Reading the interface between a minibinder and FliS

The target is the flagellar secretion chaperone FliS from Chengkuizengella: MYQNQQNKYLQTSIQTASPAKLLIMLYDGAIKFSKLAIAAIEDKNFEAANTNIVKVQNIINEFMVTLDQKADIAKDLMKLYEYIMHRTTEANMKKDVQIIEEVIDFLQQLKETWVEASKSLNKESKEIQYG

The starting binder has 71 residues: MLLDELTEEEREAARAAIYLFLRRVLPDSSDAESKRAIKRIKEINKRAQELKKKKKKKKKKGGKKGGKKKK

Backbone model:
């Protein structure tokens, strides 16, 4: 069956994905780039390390610009994103893998939080809670 | 297919989707799962601020090579 809305190529998953799925995909991307930066640093490929860290920062910037700052939780999220921005900048300057590992840990915890939150939007989440 | 590999149209769609999700989760805390998510975010932020504070204390001792006095 053809997708009546639009095209059916790779960008279909972005246009038809739920908001929660798109957010989680972005966290997966940030984690992937962070791991690539670690590998690049270990190989002493500092140009590739810089490129991947910047990609992480681009994703964090998108989270920051979409945030509605009027909610109290937005203040906590903004502080987290600002912390991650500072730590990724420091990791890039020092080529410090341990800082990137710290960043990955925060990104994973945030991703898990959003996965759990998205279950309130799913049909099965009301009777089974994980967490 | 990551954000920096997307067309501008795809980035705009991703931004709109993120905005709608955050707007629903952030203002609506009546749901048990939403309340738990909000609590988790606050705890994660507390840990980040504790680490930030701990690093400020270590700046006086240097902690990285290079800077001899002020680091």
């Amino acid at each position: 069956m053809y997708q009546n809305q639009q095209n059916k190529y790779l960008q279909t998953s972005i246009q038809t994905a739920s908001p929660a799925k798109l957010l989680i995909m972005l966290y997966d991307g940030a984690i992937k780039f962070s791991k690539l930066a670690i590998a690049a640093i270990e190989d002493k490929n500092f140009e590739a390390a810089n490129t991947n860290i910047v990609k992480v920062q681009n994703i964090i910037n998108e989270f920051m610009v979409t945030l509605d700052q009027k909610a109290d939780i937005a203040k906590d999220l903004m502080k987290l994103y600002e912390y991650i921005m500072h730590r990724t900048t420091e990791a890039n300057m020092k080529k410090d893998v341990q800082i990137i590992e710290e960043v990955i840990d925060f990104l994973q915890q945030l991703k898990e939080t959003w996965v759990e939150a998205s279950k309130s939007l799913n049909k099965e989440s009301k009777e089974i809670q994980y967490g | 297919m990551l954000l920096d590999e997307l067309t501008e149209e795809e980035r705009e769609a991703a931004r709109a989707a993120i905005y709608l999700f955050l707007r629903r989760v952030l203002p609506d805390s009546s749901d048990a799962e939403s309340k738990r998510a909000i609590k988790r975010i606050k705890e994660i932020n507390k840990r980040a601020q504790e680490l930030k504070k701990k690093k400020k204390k270590k700046k006086k001792k240097g902690g990285k090579k290079g800077g001899k006095k002020k680091k």

The site is mostly helical. The binder's opening loop and first helix lie along the target's I14, L23, L26, E62 and W114, while its second helix crosses I73, L80, F106 and S120. Every structure and every effect on binding here is computed by a prediction model, not measured. Each round alters the best binder so far, called the reference, which is initially the starting sequence.

1. True or false: with K55R, the binder is predicted to bind less well than the reference? False; predicted binding improves. On the second helix, arginine keeps lysine's salt bridge to target E102 and still sits near the like-charged target R87. Its guanidinium group adds a hydrogen bond to target Y83, which may explain the gain. K55R is carried forward.

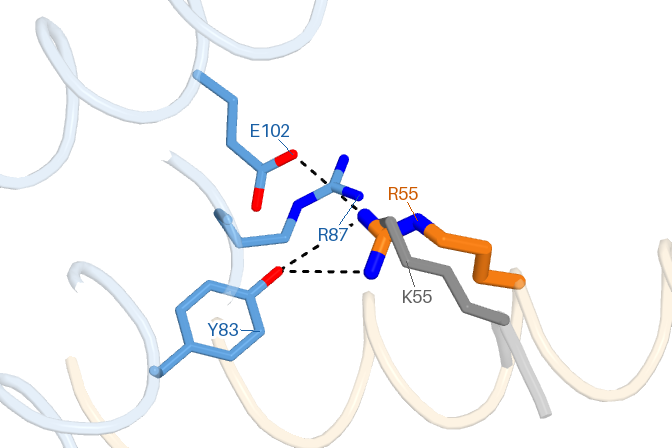
K55R beside target Y83, R87 and E102, with the old side chain gray, the new one orange and target residues blue. Throughout, dashed lines are the polar contacts of just the one model drawn; only those that persist from model to model count as bonds in the text.

2. Is the R24S variant predicted to bind more tightly than the reference? No, it is essentially unchanged. Serine touches target L121 just as arginine does, suggesting that this first-helix position needs neither length nor charge. The reference stays.

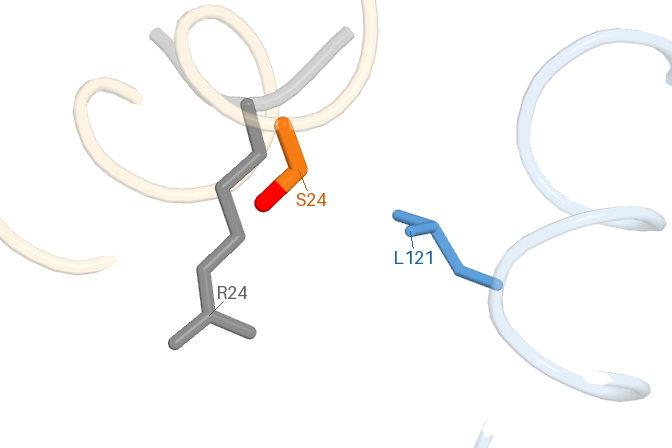
R24S beside target L121.

3. Which way does predicted binding move with E5K, R40K and N45K? Downward, and the binder finds no reliable placement. In the reference, binder E5 only grazes the target, R40 rests against target T113, and N45 hydrogen-bonds to target D76 beside L80. Lysine might crowd that last spot, but no change is tested alone. All are dropped.

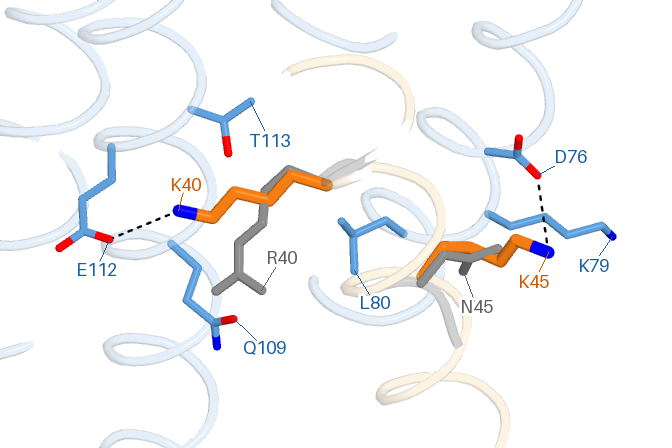
N45K and R40K near target D76, L80, Q109 and T113.

4. Would you expect I44V to bind more tightly or more loosely than the reference? More loosely, the model predicts. Both side chains meet target L80, F106 and Q109 from the second helix, so the contacts alone do not explain it. Valine, one carbon smaller, perhaps fills this largely hydrophobic patch less well. Isoleucine stays.

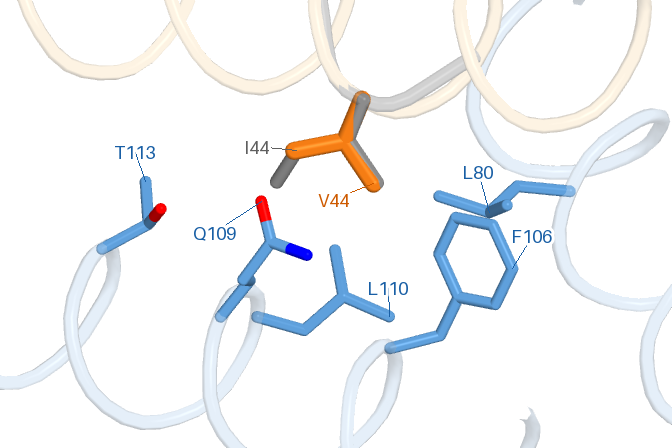
I44V among target L80, F106, Q109, L110 and T113.

5. How would you rate D31Q with K42S? Most likely harmful to predicted binding. In the loop between the binder's helices, glutamine loses aspartate's hydrogen bond to target S120. Serine trades lysine's salt bridge to target D76 for a hydrogen bond and no longer reaches I73. Either loss could matter, and neither change is kept.

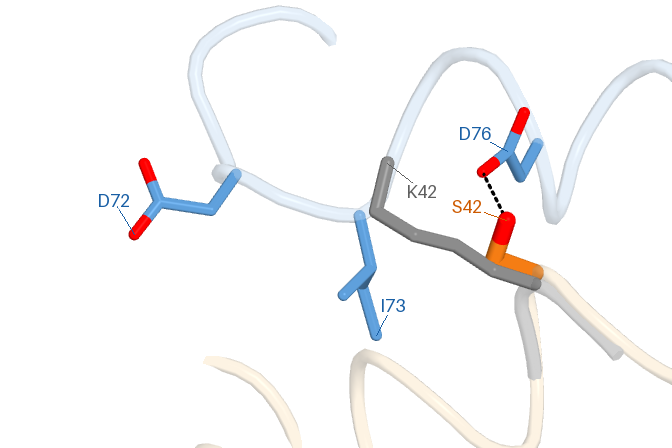
K42S near target D72, I73 and D76.

6. Is F21Q better, worse or the same for predicted binding? Worse, with no dependable binding arrangement. From the first helix, phenylalanine nestles among target P19, A20, L23, W114, S118 and L121. Polar glutamine is probably a poor substitute for an aromatic ring in such oily surroundings, so F21 remains.

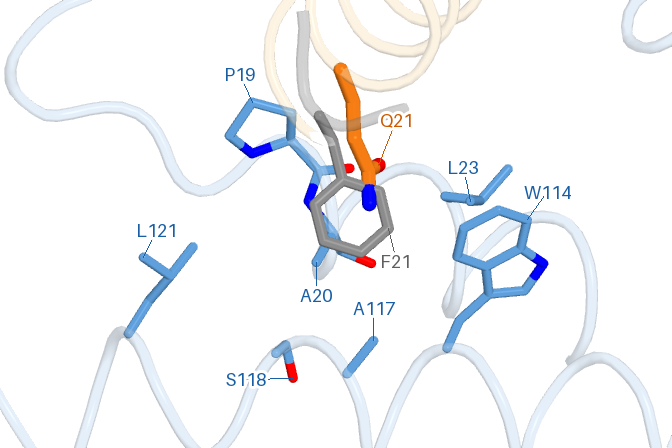
F21Q among target P19, A20, L23, W114, S118 and L121.

7. True or false: V25I, A48K and K52S together weaken predicted binding? True, and by a large margin, leaving the binder's placement uncertain. Binder V25 and K52 only brush target A117 and Y83, respectively, whereas A48 sits against Y83 and F106. A long, charged lysine may fit poorly there, though that is not isolated. The reference stands.

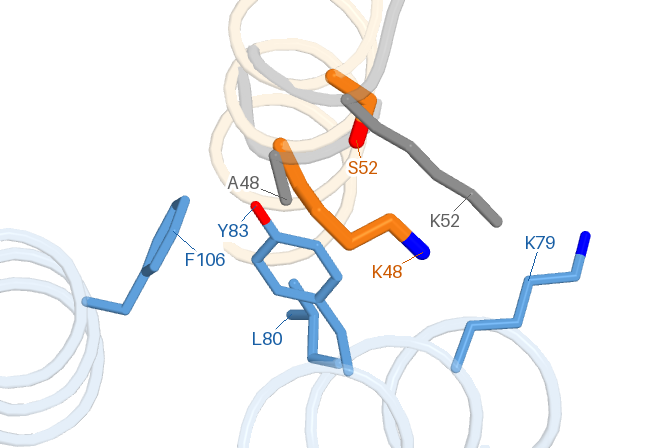
A48K and K52S near target K79, L80, Y83 and F106.

8. Does the variant with E33H and N45A bind more tightly in the model? Yes. Early in the second helix, histidine gives up glutamate's salt bridge to target K123, but hydrogen-bonds to E116 and lies against K119 as well as S120. Alanine loses asparagine's hydrogen bond to target D76 and its contact with L80, yet still touches D76. The credit cannot be divided, and both changes join the reference.

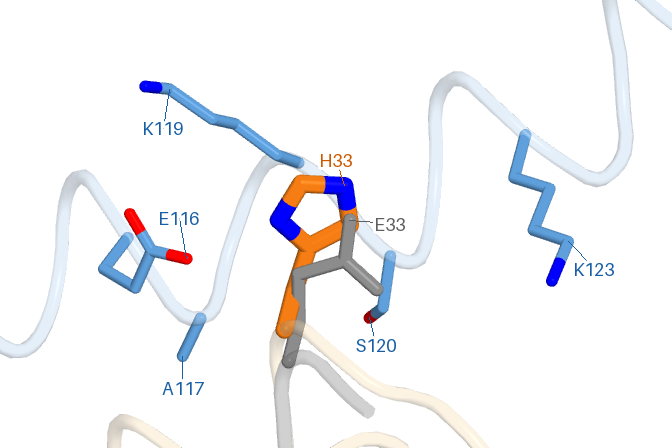
E33H near target E116, K119, S120 and K123.

9. In which direction do M1E, R15E and I44V shift predicted binding? Steeply downward, with no trustworthy pose. Binder M1 normally contacts target I14 and M25, a hydrophobic spot unlikely to welcome glutamate. R15E replaces the salt-bridge partner of target E62 with a like charge, and I44V already fares worse alone. All may contribute; none is kept.

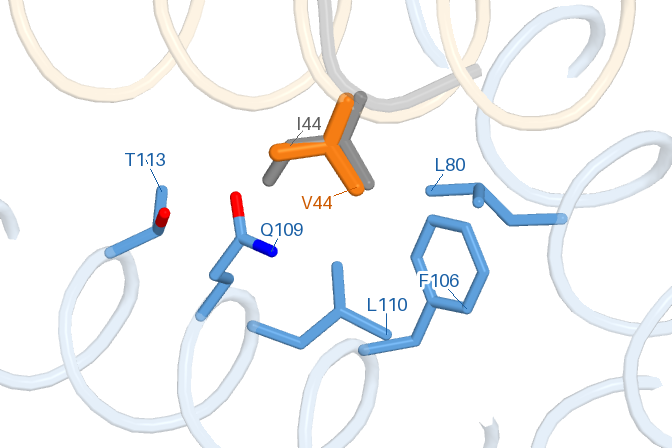
I44V beside target L80, F106 and Q109.

10. Do L2D, E10S and P27V make the predicted hold tighter or looser than the reference's? Much tighter. In the opening loop, aspartate keeps leucine's contact with target F33 and adds a salt bridge to target K55. Serine turns a simple contact with target Q11 into a hydrogen bond. At the end of the first helix, valine reaches target A71, where proline has no lasting partner. Binder R23 also gains a salt bridge to target D68. The gain belongs to the set, which becomes the reference.

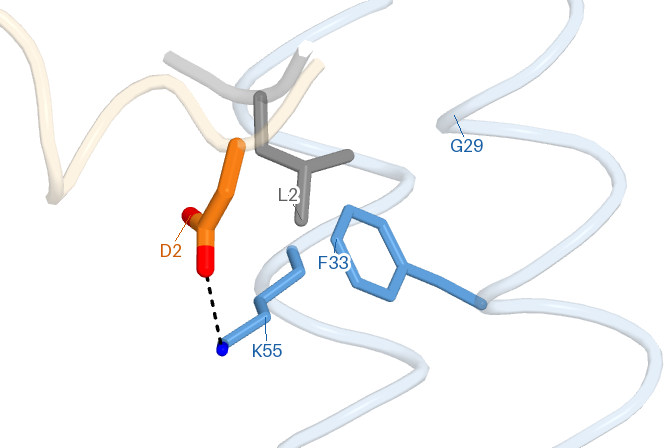
L2D near target G29, F33 and K55.

11. How do you rate I18L with R23A? Most likely very harmful, by prediction. Leucine keeps isoleucine's contacts with target L22, L23 and T66 and adds L26, while alanine loses the salt bridge to target D68. That loss is the more visible suspect, but leucine's different branching could also matter. Both first-helix changes are dropped.

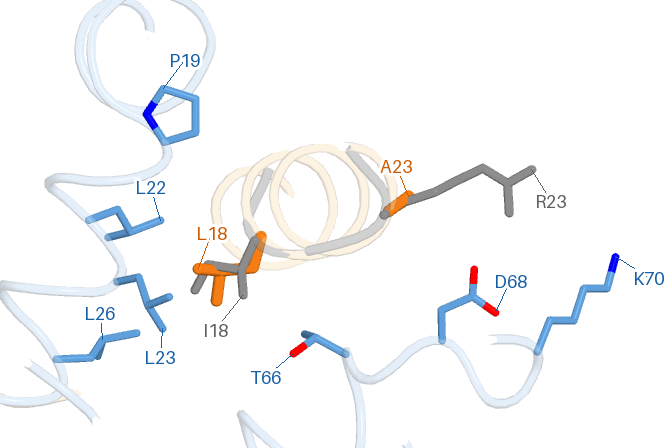
I18L and R23A near target L22, L23, L26, T66 and D68.

12. Is L3V predicted to be better, worse or the same? About the same. The shorter loop residue loses target L26 but keeps N58, I59 and E62, and binder D4 picks up a hydrogen bond to target N58, perhaps compensating. Leucine stays.

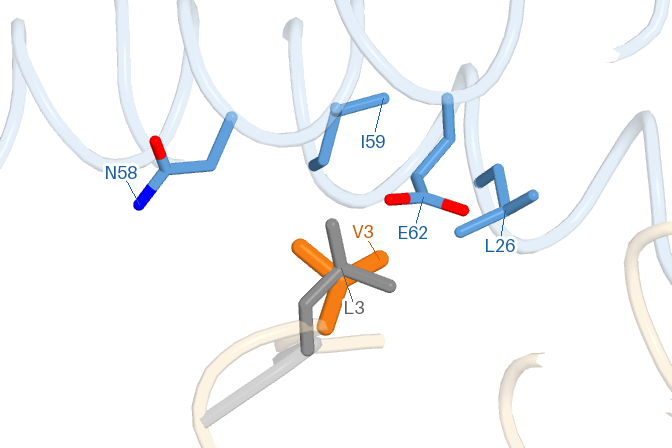
L3V among target L26, N58, I59 and E62.

13. True or false: with L20A, L22Q and D31T, predicted binding falls below the reference? False; it is about equal. Binder position 20 has no stable partner either way. Glutamine keeps leucine's contact with target W114 and hydrogen-bonds to T66, while threonine hydrogen-bonds to target S120 and reaches E124. Binder S34 loses its own bond to S120, so gains and losses may cancel. The reference is unchanged.

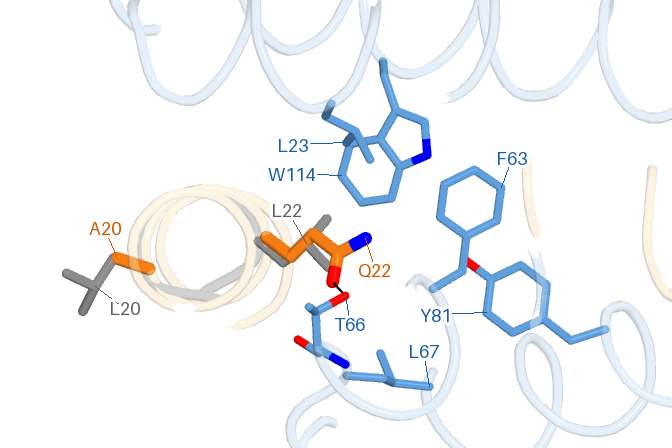
L22Q and L20A near target L23, T66, L67 and W114.

14. Do D31E, I44V and R55H give tighter predicted binding? No, it is weaker. Glutamate loses contact with target S120, valine keeps the same neighbors as isoleucine, and histidine hydrogen-bonds to target Y83 and R87. Since I44V is unfavorable alone in an earlier reference, the other changes need not be at fault. None is kept.

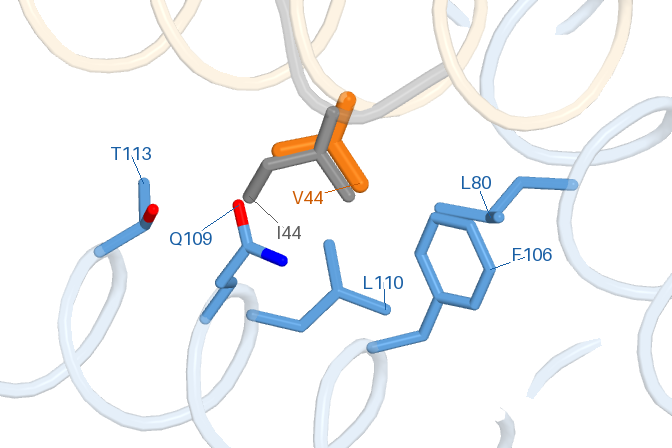
I44V against target L80, F106 and Q109.

15. Which way does predicted binding go with Y19F and K56E? Essentially neither way. Without tyrosine's hydroxyl, the first-helix ring stays against target D68 and exchanges L67 for T66. Binder position 56 makes no lasting contact with either charge, which may explain the tolerance. The reference stays.

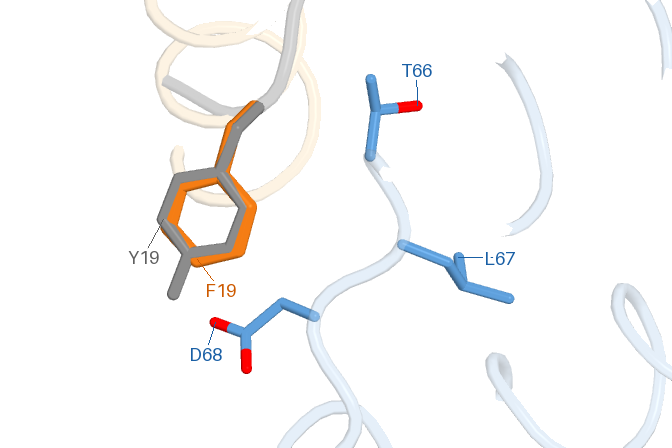
Y19F beside target T66, L67 and D68.

16. Would you expect E5D, L6E and A48L to tighten or loosen binding? The prediction is much looser. Leucine 48 adds target L80 to alanine's neighbors, Y83 and F106. However, binder positions 5 and 6 lose touch with the target, forfeiting leucine 6's hydrophobic contacts with L10 and I14, and binder D2 loses its salt bridge. A loosened opening loop is one plausible cause, though crowding at 48 is not excluded. All are dropped.

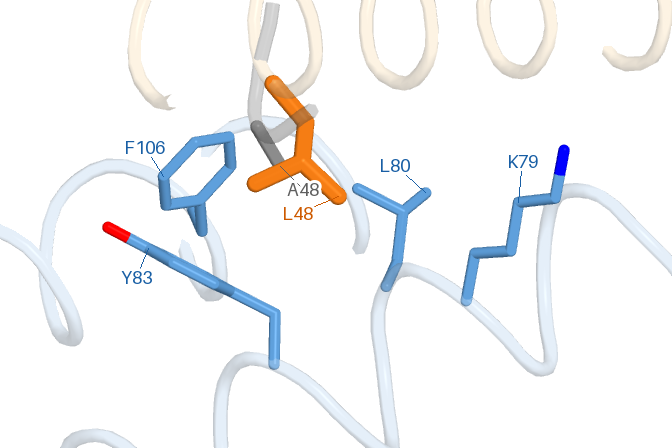
A48L near target K79, L80, Y83 and F106.

17. How would you rate I18T with F21K? Most likely very harmful, the model predicts. Threonine only skims target P19 and L22, while lysine leaves phenylalanine's pocket and just brushes target I128. The binder shifts, losing contacts in its opening loop too. As with F21Q, polarity seems ill suited to this hydrophobic face. Neither change is kept.

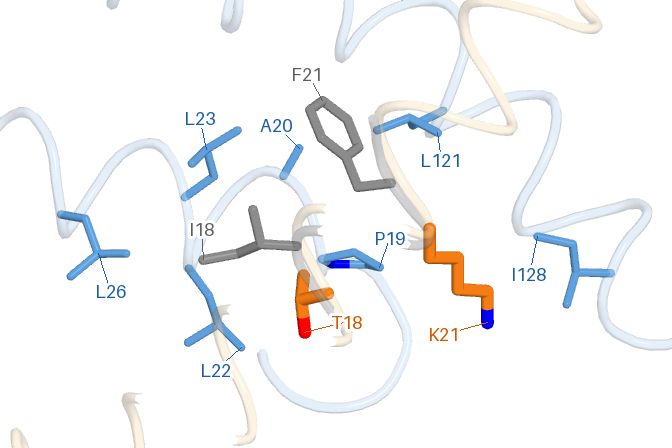
F21K and I18T near target P19, L22, L23, L121 and I128.

The best design comes from round 10 and carries L2D, E10S, P27V, E33H, N45A and K55R. It is predicted to bind far better than the start, with a confidently modelled interface.

Its sequence is: MDLDELTEESREAARAAIYLFLRRVLVDSSDAHSKRAIKRIKEIAKRAQELKKKRKKKKKKGGKKGGKKKK

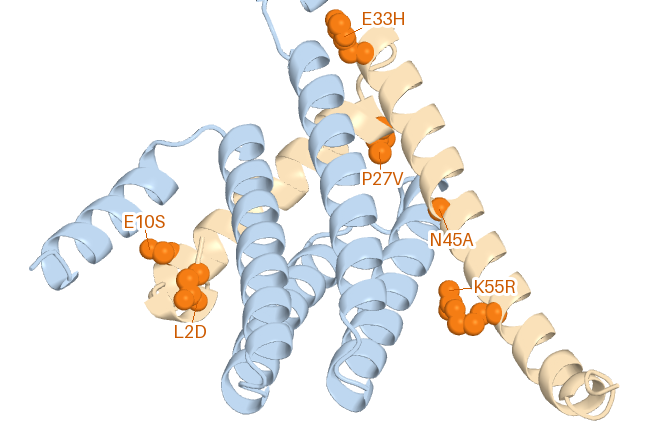
The final complex, with the target pale blue, the binder pale orange and side chains that differ from the start as orange spheres.

The predictions favor a hydrophobic core, with binder F21 among target P19, L23 and L121, and binder I44 against target L80 and F106. Changes made singly support both choices. Binder I18 and I41 extend this core, and L6 covers target L10 and I14.

Around the core, the favored design matches charges: binder D2 to target K55, binder R11 and R15 to target E62, and binder R23 to target D68. Arginine at binder position 55 is preferred to lysine. Binder S10, V27, H33 and A45 are supported only in combination, while positions 3 and 24 accept a smaller side chain.

The predictions argue against glutamine or lysine at binder position 21 and valine at 44. Less certainly, because these changes come in groups, they discourage acidic residues at 6 or 15, losing R23, and bulky residues at 48.